# Shaping a minibinder for a Paenibacillus phage ABA sandwich protein

The target is a phage ABA sandwich domain-containing protein from Paenibacillus.

Target sequence: MTPEDILDSELENLNYAVALEVFEYQPDKHRSGRFLRGNTSFYPRDYSRDVHAAFDVVKEMKKKGWLFILNNEGERWEATFYRDEKKSINVVDVTAESAICKAALLAVLEEE

Starting binder sequence: MLRVRARLTPRGALLLRSLEDDDGSFISAYRPGSSRFDAGDFVIEASRRRDDDGRPAWRVAIRPRDAAPADAEVIVVTARNPEVDVTVPPRPR

In silico complex, binder last:
């Protein structure tokens, strides 16, 4: 998944990508779009549309060592993950949830 | 010195990466509107535009923090030229 794909993604595609790349859940090979939990599978949470789910993403990024800032300017939301003054990821989008998801995905991609 | 790479995505977002003196990197994405942010000792201002065909475009002004806005390096990213790479020197004085 490229940075361009992340920025242009439909919201439901973000949910799967976040579950896979941020939470590092194991995909269920037999049930497309689901992840394994023991002997069962589950759908990813609605990280991109549900504010409570989006903040689970923020908490997971904190475990990975990322600091977080969320700003609102008019009808836009800006999500920033950073480790210091020299390494930061900033995304502006129409909702806080989508900005958080995109910023988290870009941040984990940049860790390389 | 700040190296900046700006790309227009197929759906009209701005993807901007910057690296100051090889010490760090920023990735910023802008949809749908204009924003200003700091990139180390530099300021970047990205403004959404439209090209002559009405397609999304972006004007990106990059300057050292202490430089006047009129002295900013300006790049434009359009559907016809969707990736621009520029290096902006620090303030010489």
């Amino acid at each position: 998944m490229t940075p361009e794909d992340i920025l242009d993604s439909e919201l439901e595609n973000l949910n799967y990508a976040v579950a896979l790349e941020v939470f590092e859940y194991q995909p269920d090979k037999h049930r497309s779009g689901r992840f394994l939990r023991g002997n069962t599978s589950f759908y990813p949470r609605d990280y991109s549309r549900d504010v409570h789910a989006a903040f689970d993403v923020v908490k997971e990024m904190k475990k990975k060592g990322w600091l977080f800032i969320l700003n609102n300017e008019g009808e836009r939301w800006e999500a920033t993950f950073y480790r210091d003054e020299k390494k930061s990821i900033n995304v502006v989008d129409v909702t806080a949830e989508s900005a958080i998801c995109k910023a988290a995905l870009l941040a984990v991609l940049e860790e390389e | 010195m700040l190296r900046v790479r700006a790309r227009l995505t197929p759906r009209g977002a701005l993807l901007l990466r910057s690296l100051e003196d090889d010490d760090g990197s920023f990735i910023s994405a802008y949809r749908p509107g204009s924003s200003r942010f700091d990139a180390g000792d530099f300021v970047i201002e990205a403004s959404r535009r439209r090209d002559d065909d009405g397609r999304p475009a972006w004007r990106v002004a990059i300057r050292p923090r202490d430089a006047a806005p009129a002295d900013a390096e300006v790049i434009v990213v359009t559907a016809r030229n969707p990736e621009v790479d520029v290096t902006v020197p620090p303030r010489p004085r």

All structures and binding changes here reflect a model's prediction of each variant's interface, not measurements.

## The first strands and the target's strand edge

What happens when Thr9, in the binder's first strand, changes to His?

Predicted affinity decreases sharply, so the starting design remains the parent, the best design so far. Thr9 rests against target Glu4 and Leu7 and hydrogen bonds to target Asp8, while the variant has no reliable bound structure. A histidine ring may be too bulky to sit so close to this helix.

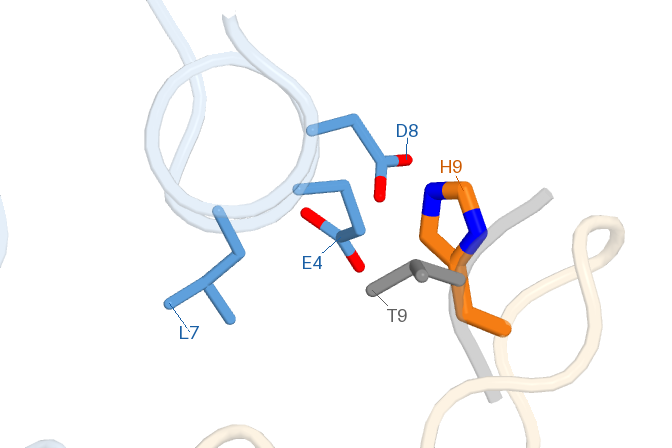
Thr9 to His beside target Glu4, Leu7 and Asp8, with the old side chain gray, the new one orange and target residues blue. Dashes in these pictures mark polar contacts in a single prediction; some don't hold up in repeat predictions, and the text doesn't count them.

How does Ser28 to Lys, in the third strand, fare?

This variant is predicted to bind more tightly and becomes the parent. Ser28 only grazes target Asn90, and the lysine makes no consistent contact in this round, so the contacts leave the gain unexplained.

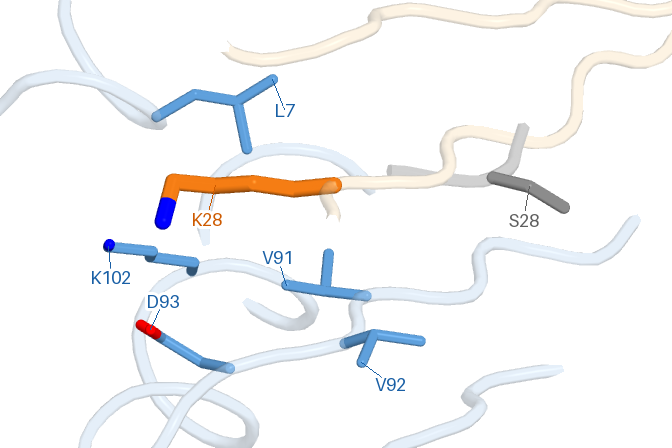
Ser28 to Lys, with the old binder laid onto the new pose and target Val91, Val92 and Asp93 drawn.

What about Ala13 to Ile in the second strand, with Gly24 to Ser in a loop?

The pair is predicted to be very damaging and is dropped. In the parent, Ala13 brushes target Asp8 and Gly24 has no lasting contact; the variant cannot be placed with confidence. Isoleucine may crowd the helix, or the loop may need glycine's flexibility.

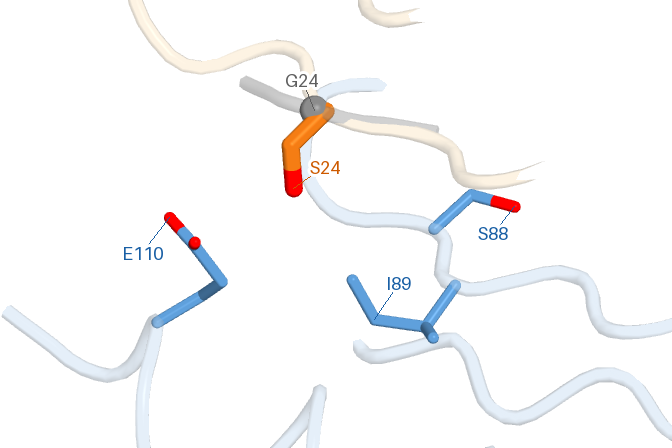
Gly24 to Ser, shown with target Ser88, Ile89 and Glu110.

What comes of Tyr30 to Phe and Arg31 to Leu, where the third strand runs into a loop?

Predicted affinity increases, and both substitutions are carried forward. Neither old residue holds a steady contact in the parent. Now Phe30 lies against target Val92, while Leu31 nestles among target Leu7, Asp93 and Lys102 and forms a backbone hydrogen bond with target Val92. A nonpolar side chain plausibly suits this spot better than a positive charge near a lysine, though the credit cannot be divided between the two changes.

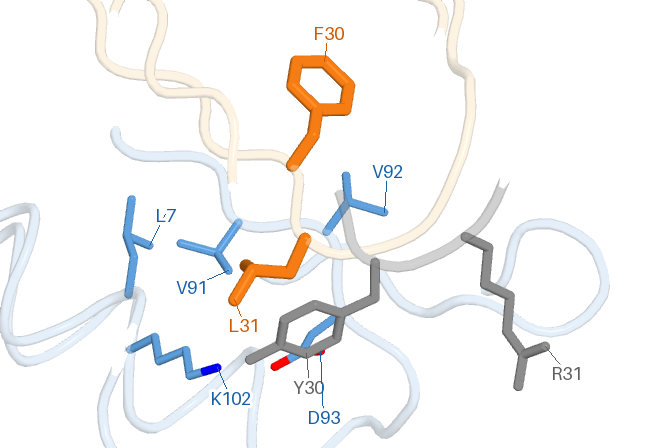
Tyr30 to Phe and Arg31 to Leu near target Leu7, Val92 and Lys102, with the old binder laid onto the new pose.

## The pairing strand and the contact loops

How do two loop substitutions, Arg11 to Asp and Ser34 to Leu, affect the design?

It is predicted to bind far more weakly, and the parent stays. Arg11 hydrogen bonds with target Asp8 and forms a salt bridge with target Glu10, while the backbone of Ser34 bonds to target Arg76. No dependable pose emerges for the variant. The two target acids could repel an aspartate, but the leucine may also contribute.

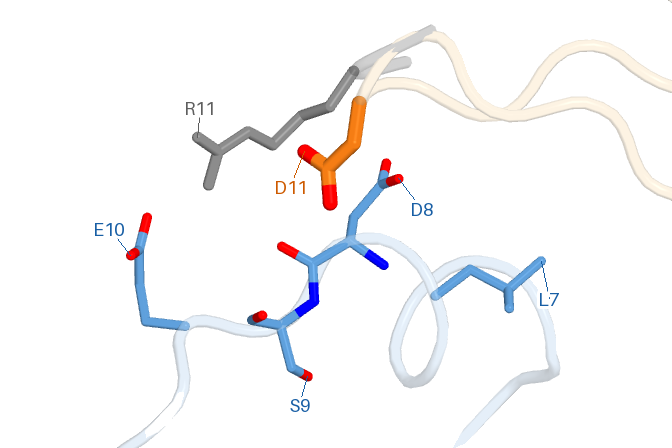
Arg11 to Asp beside target Asp8 and Glu10, with the variant laid onto the parent's pose.

What is the effect of Phe26 to Tyr with Ile27 to Val, both in the third strand?

Predicted affinity decreases, so neither is kept. Either ring at binder position 26 only skims the target. Ile27, however, pairs its backbone with target Ser88 and Asn90 and leans on target Ile89 and Glu110, whereas valine retains just a faint contact with Ser88. That loss seems the likelier cause, despite new contacts from binder Thr9 to target Asp8 and binder Asp23 to target Lys86.

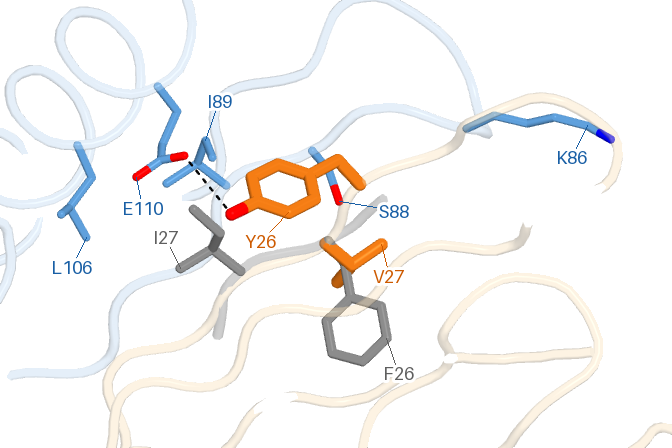
Phe26 to Tyr and Ile27 to Val, with target Lys86, Ser88, Ile89 and Glu110.

And Pro32 to Val, in the loop after that strand?

The substitution is predicted to be strongly damaging and is discarded. Pro32 sits against target Arg76, Val92 and Asp93; valine still meets Asp93 and makes a backbone bond with Val92, but the binder shifts. Its Phe30 reaches target Val91, while its Thr9 and Leu15 leave target Leu7 and its Arg11 loses target Glu10. Proline's rigid ring may help the binder meet the target's strand and helix at once.

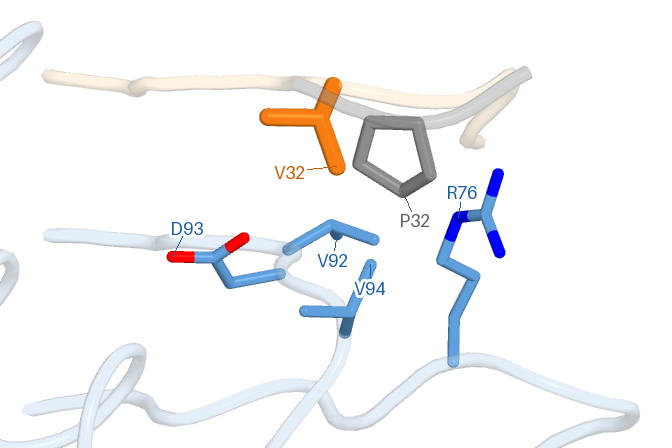
Pro32 to Val among target Arg76, Val92, Asp93 and Val94.

What follows from Phe26 to Trp, together with Ser35 to Gly in the fourth strand?

The combination is predicted to be advantageous and becomes the parent. Trp26 grazes target Ser88 as phenylalanine does, and Gly35 comes just within reach of target Arg76, where serine has no stable contact. The clearer gains lie elsewhere: binder Lys28 hydrogen bonds to target Asn90, and binder Pro32 meets target Val94. The benefit may therefore be indirect, and either substitution could be responsible.

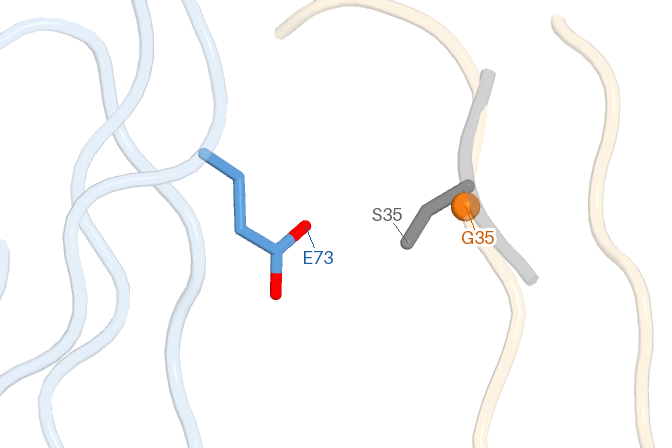
Ser35 to Gly, shown with target Glu73.

How does the binder respond to Trp26 to Ala plus Leu31 to Tyr?

It is predicted to bind much more weakly, so the parent is retained. Binder position 26 stays marginal. Tyr31 keeps the backbone bond to target Val92 but loses leucine's packing against target Leu7, Asp93 and Lys102, perhaps because the ring fits poorly. Binder Ser25 also loses its bond to target Lys86, and binder Lys28 its links to target Glu78 and Asn90. New contacts from binder Leu15 and Asp23 apparently do not compensate.

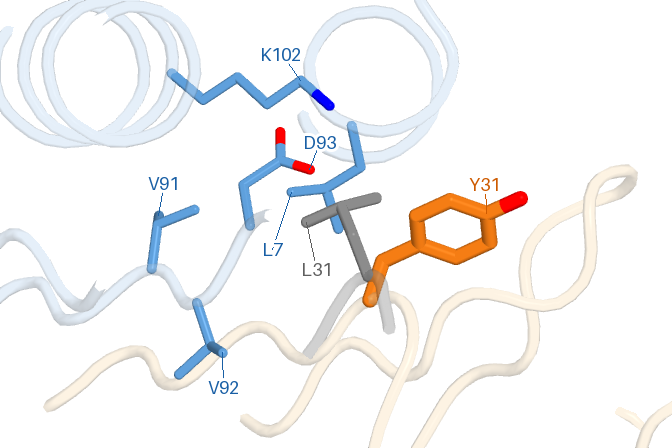
Leu31 to Tyr near target Leu7, Val92, Asp93 and Lys102.

What does Arg11 to Gly do on its own?

The change is predicted to be tolerated, leaving the parent in place. Glycine keeps a backbone hydrogen bond to target Asp8 but gives up arginine's other contacts there and the salt bridge to target Glu10. Binder Pro10 meanwhile gains a contact with target Glu4. The salt bridge thus appears dispensable.

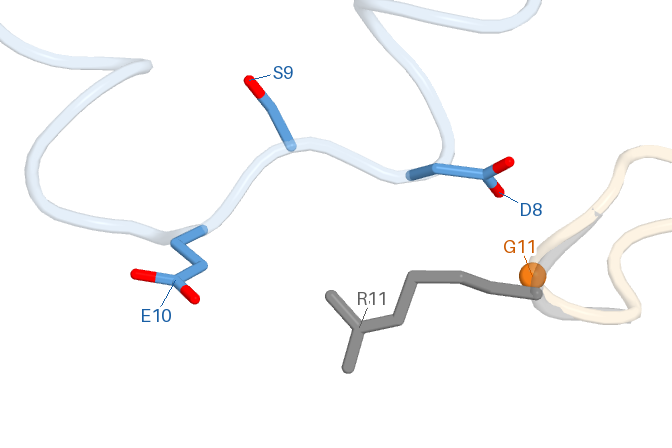
Arg11 to Gly beside target Asp8, Ser9 and Glu10.

What if the third strand takes Ala29 to Leu and Phe30 to Tyr?

Predicted affinity decreases steeply, and the pair is set aside. Ala29 touches target Leu7 and pairs its backbone with target Asn90 and Val92, the valine that binder Phe30 also covers. The variant has no trustworthy pose. Since the starting design accommodates Tyr30, suspicion falls mainly on leucine, whose bulk could pry the paired strands apart.

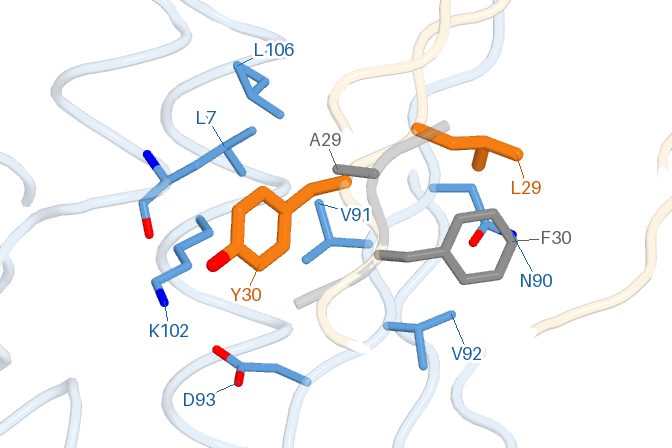
Ala29 to Leu and Phe30 to Tyr near target Leu7, Asn90 and Val92, with the variant laid onto the parent's pose.

Where does Arg11 to Lys lead when joined by Arg17 to Asn in the second strand?

Predicted affinity is essentially unchanged, and the parent stays. Lysine reproduces arginine's contacts with target Asp8 and Glu10, as suits another long, positive side chain. Asn17 loses the salt bridge to target Glu110, suggesting that this charge pair also adds little.

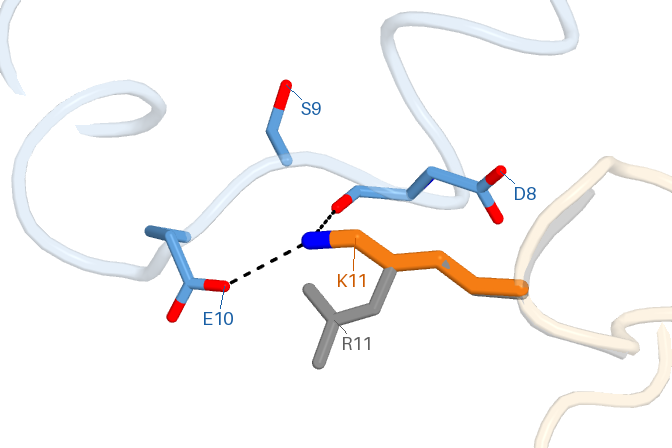
Arg11 to Lys with target Asp8, Ser9 and Glu10.

## The ends of the pairing strand and the target's first helix

What is the result of Pro32 to Tyr with Ser34 to Asn, in the same loop?

The variant is predicted to bind far more weakly and is not kept. It cannot be positioned reliably, whereas the parent fits Pro32 against target Arg76, Val92, Asp93 and Val94 and bonds the Ser34 backbone to that arginine. Losing proline may be enough, as the valine round suggests, but asparagine's part is unknown.

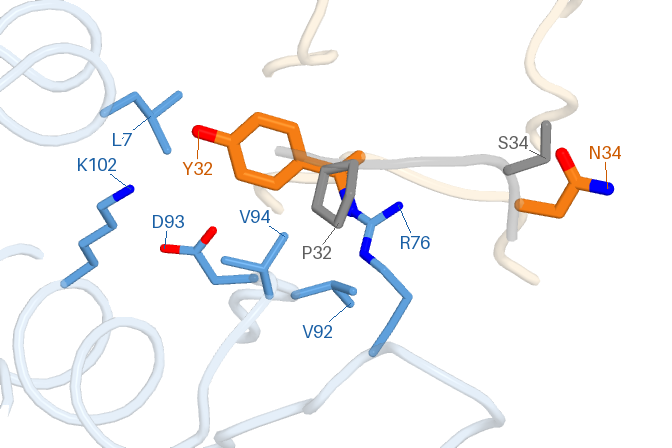
Pro32 to Tyr and Ser34 to Asn near target Arg76, Val92, Asp93 and Val94.

How do Thr9 to Lys and Leu31 to Tyr behave together?

They are predicted to be severely damaging, and both are dropped. In the parent, Thr9 and Leu31 each press on target Leu7, with Thr9 also bonding to target Asp8. The variant yields no convincing complex. Two larger side chains may overcrowd the area around that target leucine.

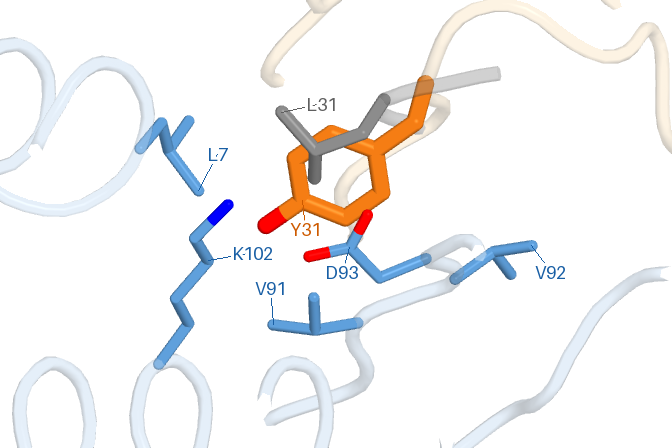
Leu31 to Tyr with target Leu7, Asp93 and Lys102, the variant laid onto the parent's pose.

What about Ser25 to Ala, early in the third strand, with Ser34 to Asn?

Predicted affinity decreases greatly, so the parent stands. Both serines bond through their backbones, Ser25 to target Lys86 and Ser88, and Ser34 to target Arg76. The replacements could in principle do the same, yet the variant's placement is uncertain. The contacts alone do not explain this result.

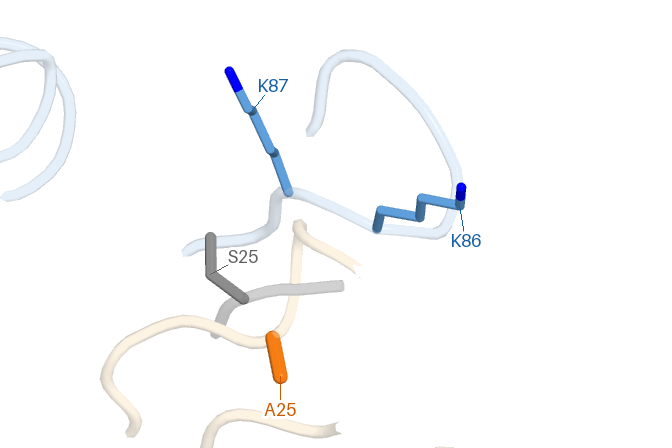
Ser25 to Ala beside target Lys86 and Lys87.

What happens with Phe30 to Arg and Pro32 to Thr?

This design is predicted to bind much more weakly and is discarded. The parent's Phe30 and Pro32 both lie against target Val92, while the variant finds no credible bound position. Charged and polar replacements probably cover a valine less well, and threonine also lacks proline's rigidity.

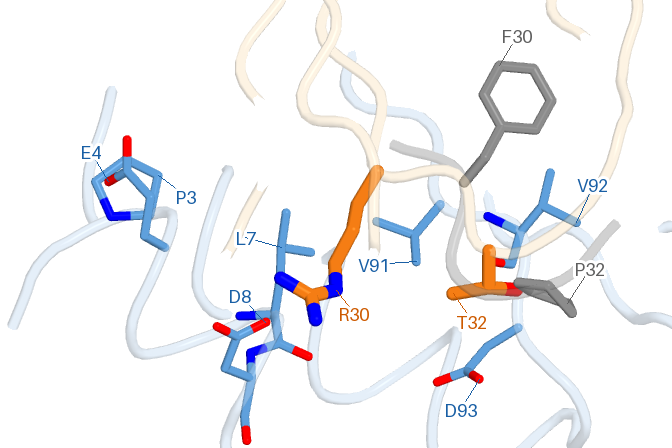
Phe30 to Arg and Pro32 to Thr with target Leu7, Val92 and Asp93, the variant laid onto the parent's pose.

How does Thr9 to Tyr compare with the parent?

It is predicted to be highly damaging, so threonine stays. Thr9 fits against target Glu4, Leu7 and Asp8 and hydrogen bonds to the last, but no reliable pose is found with tyrosine. Although both carry a hydroxyl, tyrosine holds it at the end of a large ring. As with histidine and lysine, size is a likely obstacle.

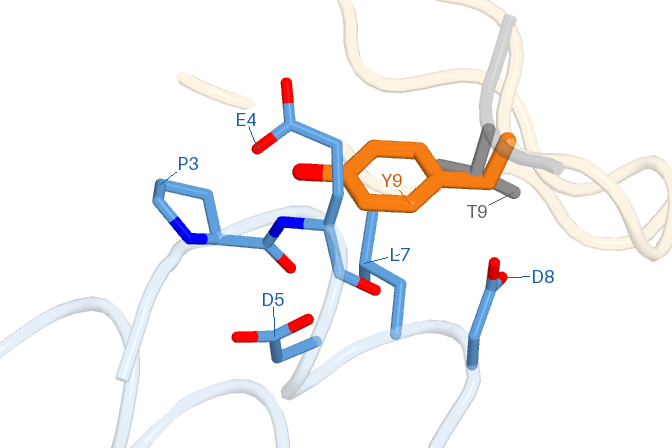
Thr9 to Tyr near target Glu4, Leu7 and Asp8, with the variant laid onto the parent's pose.

What do Arg11 to Ser and Leu31 to Ala bring?

Predicted affinity decreases markedly, and neither is adopted. Ser11 still bonds to target Asp8 but loses target Glu10. Ala31 keeps its backbone bond with target Val92 while losing all of leucine's packing. Binder Ala13 also parts from target Leu7, and binder Pro32 from target Val94. Because glycine is tolerated at binder position 11, shortening Leu31 is the more probable cause.

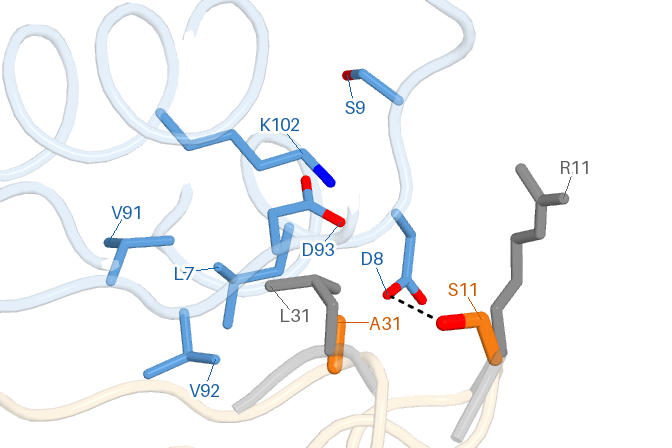
Arg11 to Ser and Leu31 to Ala, with target Leu7, Asp8, Asp93 and Lys102.

## The whole interface

The best design overall carries Phe26 to Trp, Ser28 to Lys, Tyr30 to Phe, Arg31 to Leu and Ser35 to Gly. It is predicted to bind far more tightly than the start, with a confidently modelled interface.

Final binder sequence: MLRVRARLTPRGALLLRSLEDDDGSWIKAFLPGSGRFDAGDFVIEASRRRDDDGRPAWRVAIRPRDAAPADAEVIVVTARNPEVDVTVPPRPR

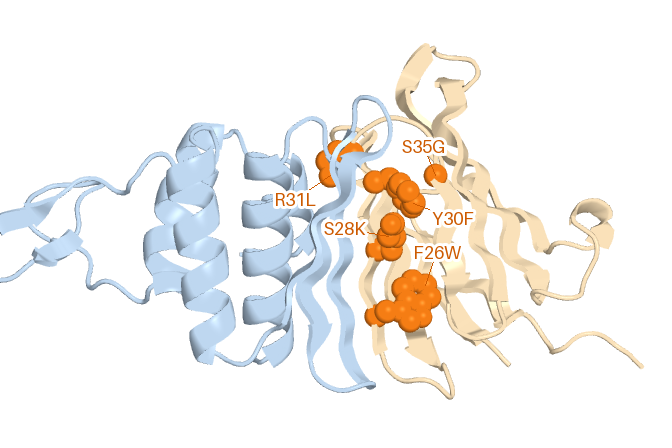
The final complex, with the target pale blue, the binder pale orange and side chains that differ from the start as orange spheres.

What does this target want from a binder?

The predictions favor a strand that pairs backbone to backbone with target Lys86, Ser88, Asn90 and Val92, using binder positions 25, 27, 29 and 31. Along it they favor closely fitted nonpolar side chains: Ile27 against target Ile89, a small Ala29 and a medium-sized Leu31 against target Leu7, and Phe30 and a rigid Pro32 over target Val92. At the target's first helix, they favor a compact binder Thr9 that hydrogen bonds to target Asp8.

Binder Lys28 is also favored, and in the final model it reaches target Glu78 and Asn90. Binder Trp26 and Gly35 help as a pair despite little direct contact, while the salt bridges from binder Arg11 and Arg17 look optional.

The predictions argue against bulk at binder position 9 and against replacing Pro32. With less certainty, since these substitutions come in pairs, they also disfavor shortening Ile27, enlarging Ala29, putting tyrosine or alanine in place of Leu31, altering Ser25 or Ser34, and setting an acid beside target Asp8 and Glu10.